# Side-chain substitutions in a minibinder against a beta flower domain

The target was a 4-fold beta flower domain-containing protein from Hyphomicrobiales: MDFHDQNGRATHYIDQGGVLYTWAGMAVGVLYGSDLYDNQGNQIGIVESGWIRDLSGDAVAFARGASGGPLPPVTKVQPVKGVPEVPPVPAVPAIPQVRAVPSLRWSGYSLDDILHVR

The starting design was a 66-residue helical minibinder: SAEEARFRAALFKMLIEMRDAVLAGNPDFDAIKAEFERRNPMSPERRAKYERFLEEKERLIRERAR

Folding the sequences together gives this model.
Amino acid sequence: MDFHDQNGRATHYIDQGGVLYTWAGMAVGVLYGSDLYDNQGNQIGIVESGWIRDLSGDAVAFARGASGGPLPPVTKVQPVKGVPEVPPVPAVPAIPQVRAVPSLRWSGYSLDDILHVR
Amino acid sequence: SAEEARFRAALFKMLIEMRDAVLAGNPDFDAIKAEFERRNPMSPERRAKYERFLEEKERLIRERAR
Repeated sequence: MDFHDQNGRATHYIDQGGVLYTWAGMAVGVLYGSDLYDNQGNQIGIVESGWIRDLSGDAVAFARGASGGPLPPVTKVQPVKGVPEVPPVPAVPAIPQVRAVPSLRWSGYSLDDILHVR
Repeated sequence: SAEEARFRAALFKMLIEMRDAVLAGNPDFDAIKAEFERRNPMSPERRAKYERFLEEKERLIRERAR
């Protein structure tokens, strides 16, 4: 599933195994159910109805056909994906927080911001 | 390799299932591991490589639940 930022640019994707990659192929997280974890095992967001949301319920990124969020922009042309990395050895997962109510707002933070990727 | 990436993602999911089992008060880790190994068969080499990892993570999961 390919995810786009507030400007319609493809930035990340989640593969069949639930690994979250940057478009360049850096393994930066894992999806389990609706809970999105970083490589340290901390929950950083939620994936639901085609949206990635931060822990406050604000929209961070969208897939095509996302519903129940802000009006998504037209998606831009997707570049070729980089070669995916092997993710690091998994950390012990932290307990996820109670799910925040989804909002109709864009987050003030990008997906890279909440993943702490430089 | 792509195969190693899938295996590590499956390991994380198994750790989540163990966490959830402990939180629910029903920590049958043997059943969870058996299902994982059925879906993700391990060579003897891989089993040896990850054996200590699994023992340590299982211990930490039990400790964090207390």

The target's site combined strand residues, including V30, Y32 and Y37, with loop residue G17 and a proline-rich loop running from V86 to P96. The binder's helix 1 lay across both strands and loops, while helix 3 met the proline-rich loop. All structures and binding effects described here came from computation, not measurement.

Each step altered the working design, meaning the best so far. Substitutions always refer to the binder.

## Step 1: K57L

Binder K57, in helix 3, lay against target V92. Predicted binding of the K57L variant was weaker than that of the working design, which was kept. Leucine made no steady target contact, and helix 1 lost its contacts with target V86 while gaining others. Lysine's longer reach probably mattered more than leucine's hydrophobicity.

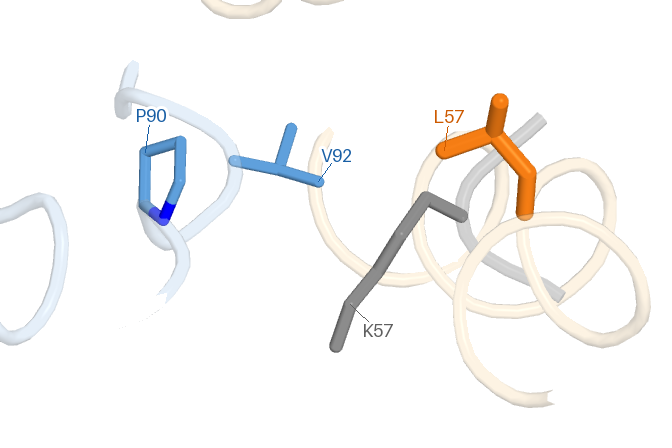
K57L near target P90 and V92, with the old side chain gray, the new one orange and target residues blue. In every panel, a dashed line is a polar contact in that particular model; the text goes by what most predictions agree on, which may be fewer bonds.

## Step 2: F12L

Binder F12, in helix 1, touched target V30, Y37, P90 and P93. F12L rendered the binder far less potent in the prediction and was dropped. No reliable bound arrangement emerged. The smaller leucine probably could not span strands and loop as a flat aromatic ring did.

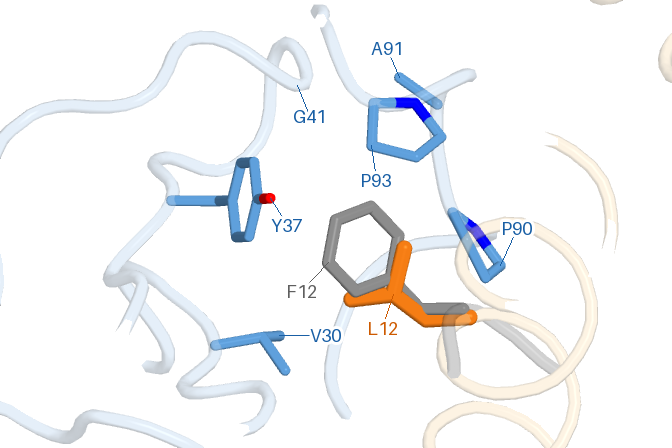
F12L beside target V30, Y37, P90 and P93.

## Step 3: I16M, E17K, K57L and R64Y

In helix 1, I16 met target Y32, Y37 and P93, and E17 grazed target Y32. In helix 3, K57 and R64 met target V92. Together the substitutions made the modelled binder far less sticky, and none was kept. Its placement was uncertain. K57L had been unfavorable alone, but the blame could not be apportioned.

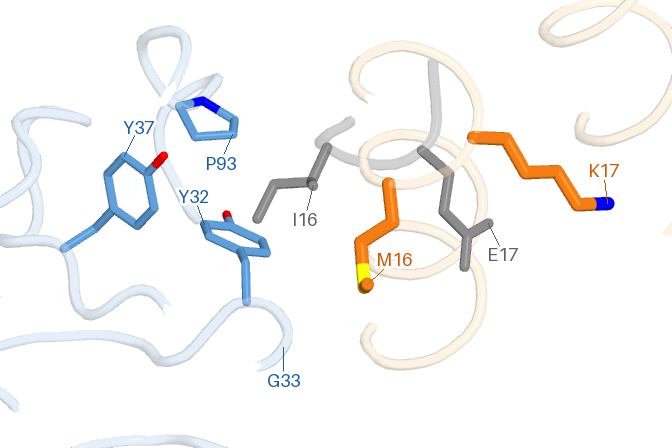
I16M and E17K near target Y32, Y37 and P93.

## Step 4: F53K

Binder F53, in helix 3, rested on target V89 and P90. With F53K present, the predicted hold tightened, and this became the working design. Lysine only brushed target V89, but binder K57 gained a hydrogen bond to the target's P90 backbone, and binder R8 reached target P88. Removing the ring may have let neighboring side chains settle against the loop.

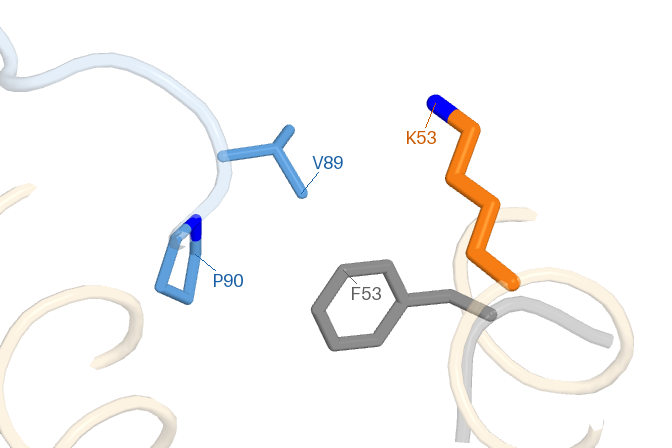
F53K beside target V89 and P90.

## Step 5: I16V

Binder I16 sat against target Y32, Y37 and P93. The I16V variant's computed binding was stronger than the working design's, and V16 was carried forward. Valine, one carbon smaller, kept target Y32 and P93 but gave up Y37. Isoleucine may have crowded this spot.

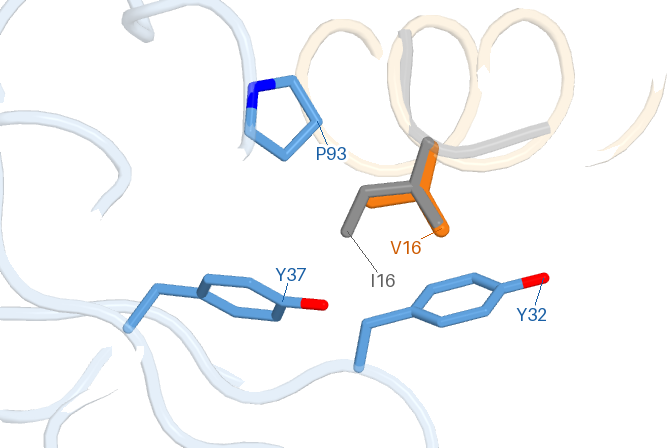
I16V among target Y32, Y37 and P93.

## Step 6: L11P, L60F, I61M and R64L

Binder L11, in helix 1, touched target P90, while L60, I61 and R64 of helix 3 gathered around target V92. The set was predicted to render the binder far less potent and was discarded. The complex could not be modelled with confidence. Proline lacks the amide hydrogen needed within a helix, making L11P a suspect, though it was never tested alone.

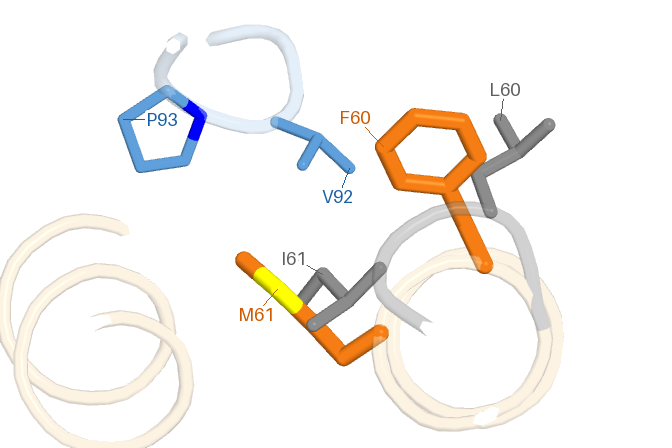
I61M and L60F near target V92 and P93.

## Step 7: L60F

Binder L60 leaned on target V92. On its own, L60F left the modelled binder less sticky, so leucine stayed. Phenylalanine still touched target V92, but binder R64 no longer did, suggesting that the ring displaced its neighbor.

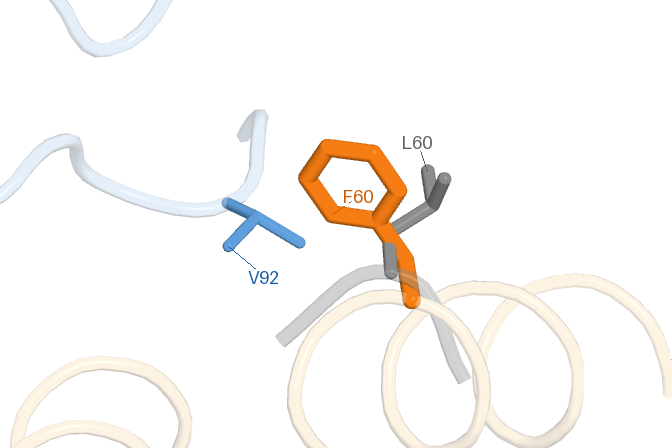
L60F beside target V92.

## Step 8: R8M, F12L, L15M and I61V

Binder R8, in helix 1, lay along target V86 through V89 and hydrogen-bonded to the P87 backbone. Binder F12 bridged strands and loop, L15 touched target P90 and P93, and I61 met target V92. With these substitutions, the predicted hold loosened greatly, and all were dropped. No dependable complex emerged. Methionine cannot supply arginine's hydrogen bond, but F12L had already caused a similar loss alone.

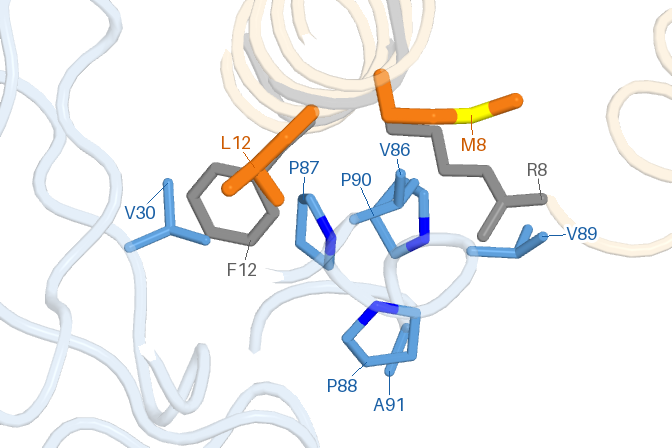
R8M and F12L near target V30 and V86 through A91, with the variant laid onto the earlier design's pose.

## Step 9: K13Q

Binder K13, in helix 1, lay against target Y32. Predicted binding of the K13Q variant was on par with that of the working design, which stayed unchanged. Glutamine kept that contact and added a hydrogen bond to the target's L31 backbone. The positive charge seemed dispensable, and the new bond brought no evident benefit.

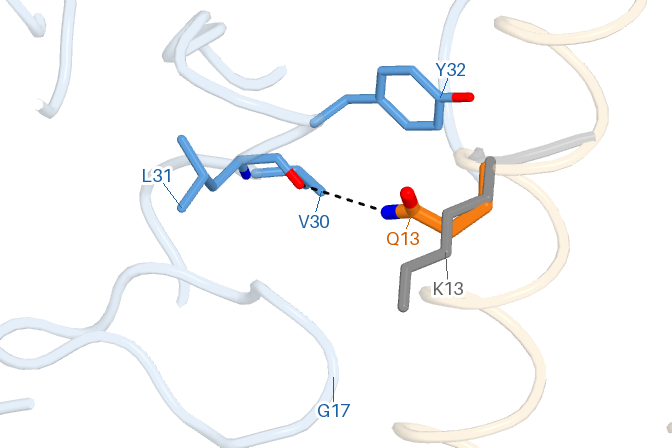
K13Q near target G17, L31 and Y32.

## Step 10: E17Y

Binder E17 only skimmed target Y32. E17Y rendered the binder less potent by prediction and was set aside. The new ring found no lasting partner on the target, though the contacts did not explain the decline.

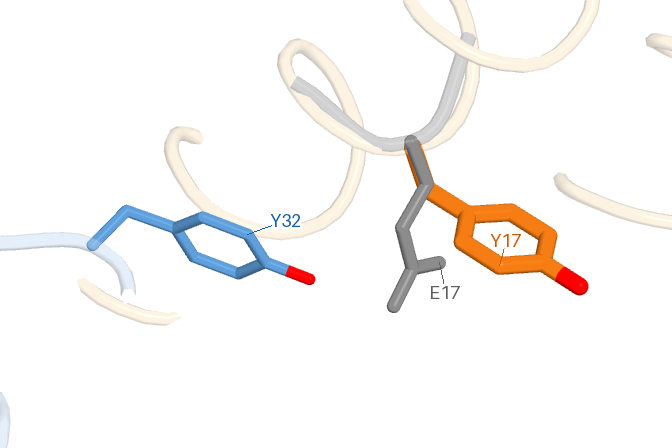
E17Y near target Y32.

## Step 11: E4F

Binder E4, near the start of helix 1, touched target V86. E4F made the modelled binder far less sticky and was not kept. Phenylalanine retained the contact, and binder R64 gained a hydrogen bond to the target's V92 backbone. However, binder R8 lost target V86, and binder Y50 lost target V89. The ring may have disturbed the loop's seating.

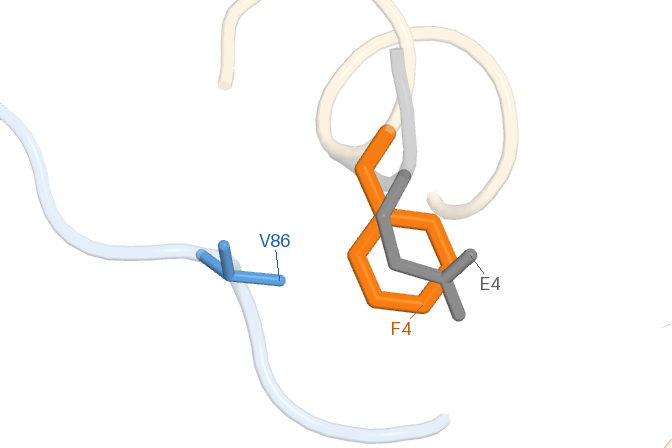
E4F beside target V86.

## Step 12: L15W

Binder L15, in helix 1, rested on target P90 and P93. Given L15W, the computed hold loosened sharply, so leucine remained. The binder had no well-defined placement. Tryptophan was probably too large to fit against the loop.

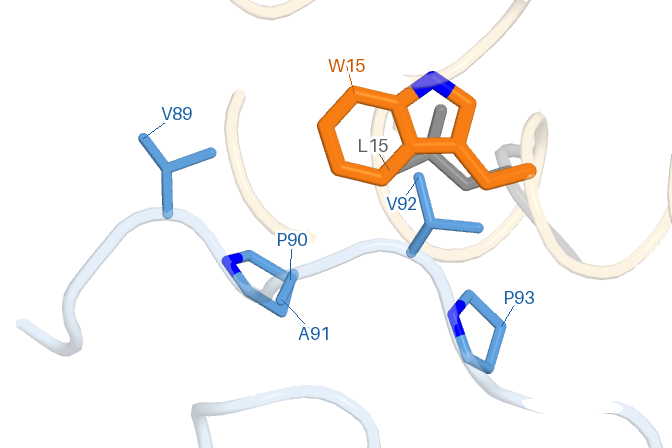
L15W along target V89 through P93.

## Step 13: V16L

Binder V16 touched target Y32 and P93. The V16L variant's predicted binding was far weaker than the working design's, and valine stayed. Leucine reached target Y37, and new hydrogen bonds formed nearby, but binder R19 and L23 lost target I95, and binder I61 lost target V92. As with isoleucine, extra bulk seemed unhelpful, here perhaps pushing the binder off the loop's far end.

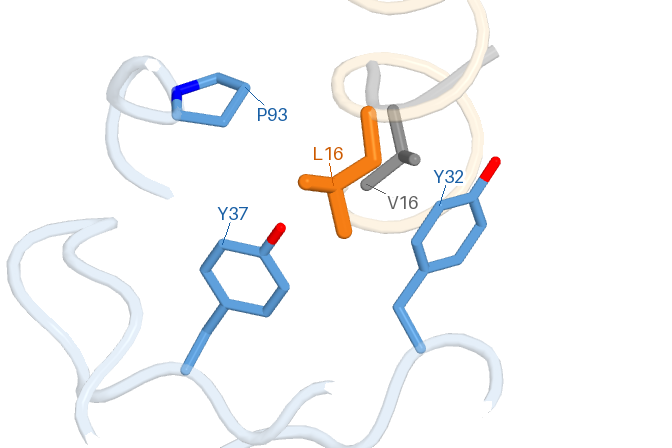
V16L among target Y32, Y37 and P93.

## Step 14: F12Y

Binder F12 sat among target V30, Y37, P90 and P93. F12Y was predicted to render the binder far less potent and was rejected. No trustworthy arrangement was found. Tyrosine adds only a hydroxyl, so this largely nonpolar pocket probably lacked room or a partner for it.

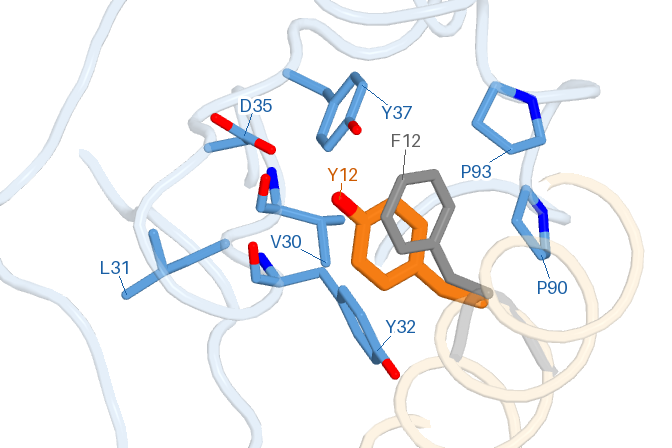
F12Y near target V30, Y37, P90 and P93, with the variant laid onto the earlier design's pose.

## Step 15: K13Q, E17I, K53D and R64L

Binder K13 touched target Y32, E17 grazed it, K53 brushed target V89, and R64 met target V92. The combination made the modelled binder stickier and became the working design. Q13 kept target Y32, while I17 and D53 remained marginal. L64 merely skimmed target P93 and I95, and binder Y50 lost target V89. These contacts did not explain the gain, and no single substitution could be credited. K13Q alone had been neutral.

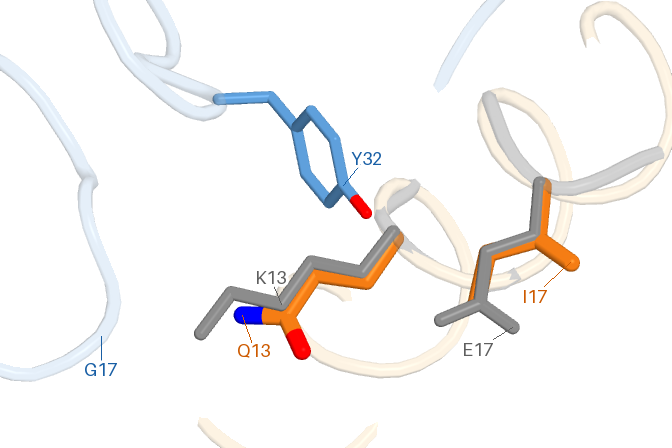
K13Q and E17I near target G17 and Y32.

## Step 16: E4D, F12M, L15M and L23K

All these positions lay in helix 1. Binder E4 touched target V86, F12 filled its pocket, L15 met target P90 and P93, and L23 met target I95. With the set present, the predicted hold loosened greatly, and it was discarded. The bound arrangement was unresolved. Losing F12 was a plausible cause, given the earlier results there, but was not isolated.

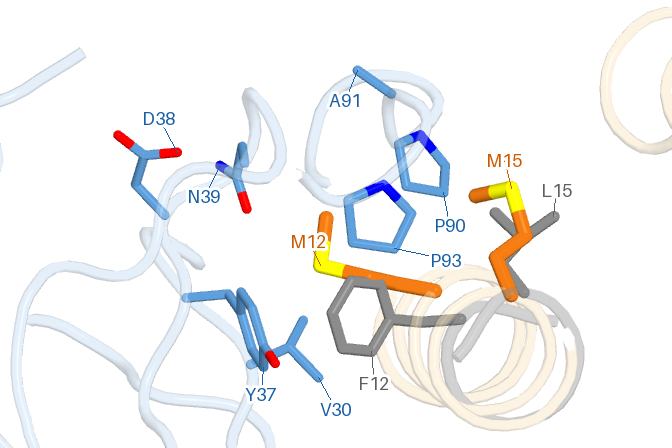
F12M and L15M near target V30, Y37, P90 and P93.

## Step 17: V16A

Binder V16 still lay against target Y32 and P93. The V16A variant's computed binding was about equal to the working design's, so valine was retained. Alanine touched only target Y32, and binder L15 also lost target P93. Meanwhile, binder D20 and Q13 gained hydrogen bonds to target Y32 and the L31 backbone, respectively. Gains and losses may have cancelled.

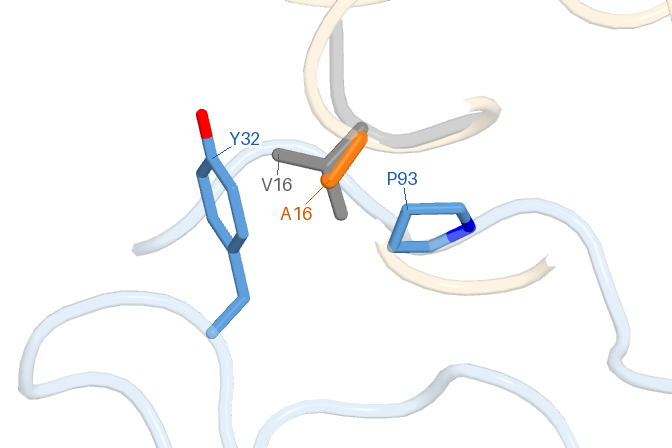
V16A beside target Y32 and P93.

## The final design

The best design overall came from step 15: SAEEARFRAALFQMLVIMRDAVLAGNPDFDAIKAEFERRNPMSPERRAKYERDLEEKERLIRELAR

It differed from the start by K13Q, I16V, E17I, F53D and R64L. Its predicted binding was far stronger, and its interface was modelled with confidence.

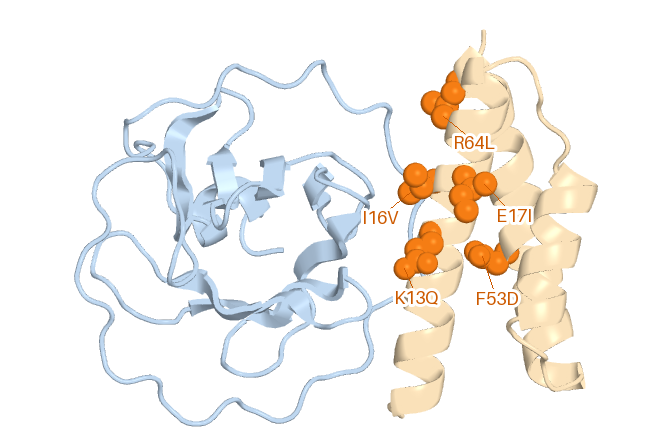
The final complex, with the target pale blue, the binder pale orange and side chains that differ from the start as orange spheres.

## What the target wants from a binder

The predictions favored a helix 1 anchored by phenylalanine at position 12, between target V30, Y37, P90 and P93. Neither leucine nor tyrosine could replace it. They also favored leucine over tryptophan at 15, a small side chain such as valine or alanine at 16, and glutamate over phenylalanine at 4. Position 13 accepted lysine or glutamine.

The proline-rich loop offered nonpolar side chains and backbone oxygens, and long basic residues could use both. Binder R8, R19 and K57 hydrogen-bonded to the backbone of target P87, A94 and P90, respectively, and R19 also bonded to target Y37. Of these, only K57 was tested alone. Binder L11 and L23 covered target P90 and I95, while L60 and I61 met target V92. Position 53 did well with a charged residue making little contact.

Above all, the predictions disfavored added bulk: every single substitution that introduced a new aromatic side chain, at 4, 12, 15, 17 or 60, weakened modelled binding.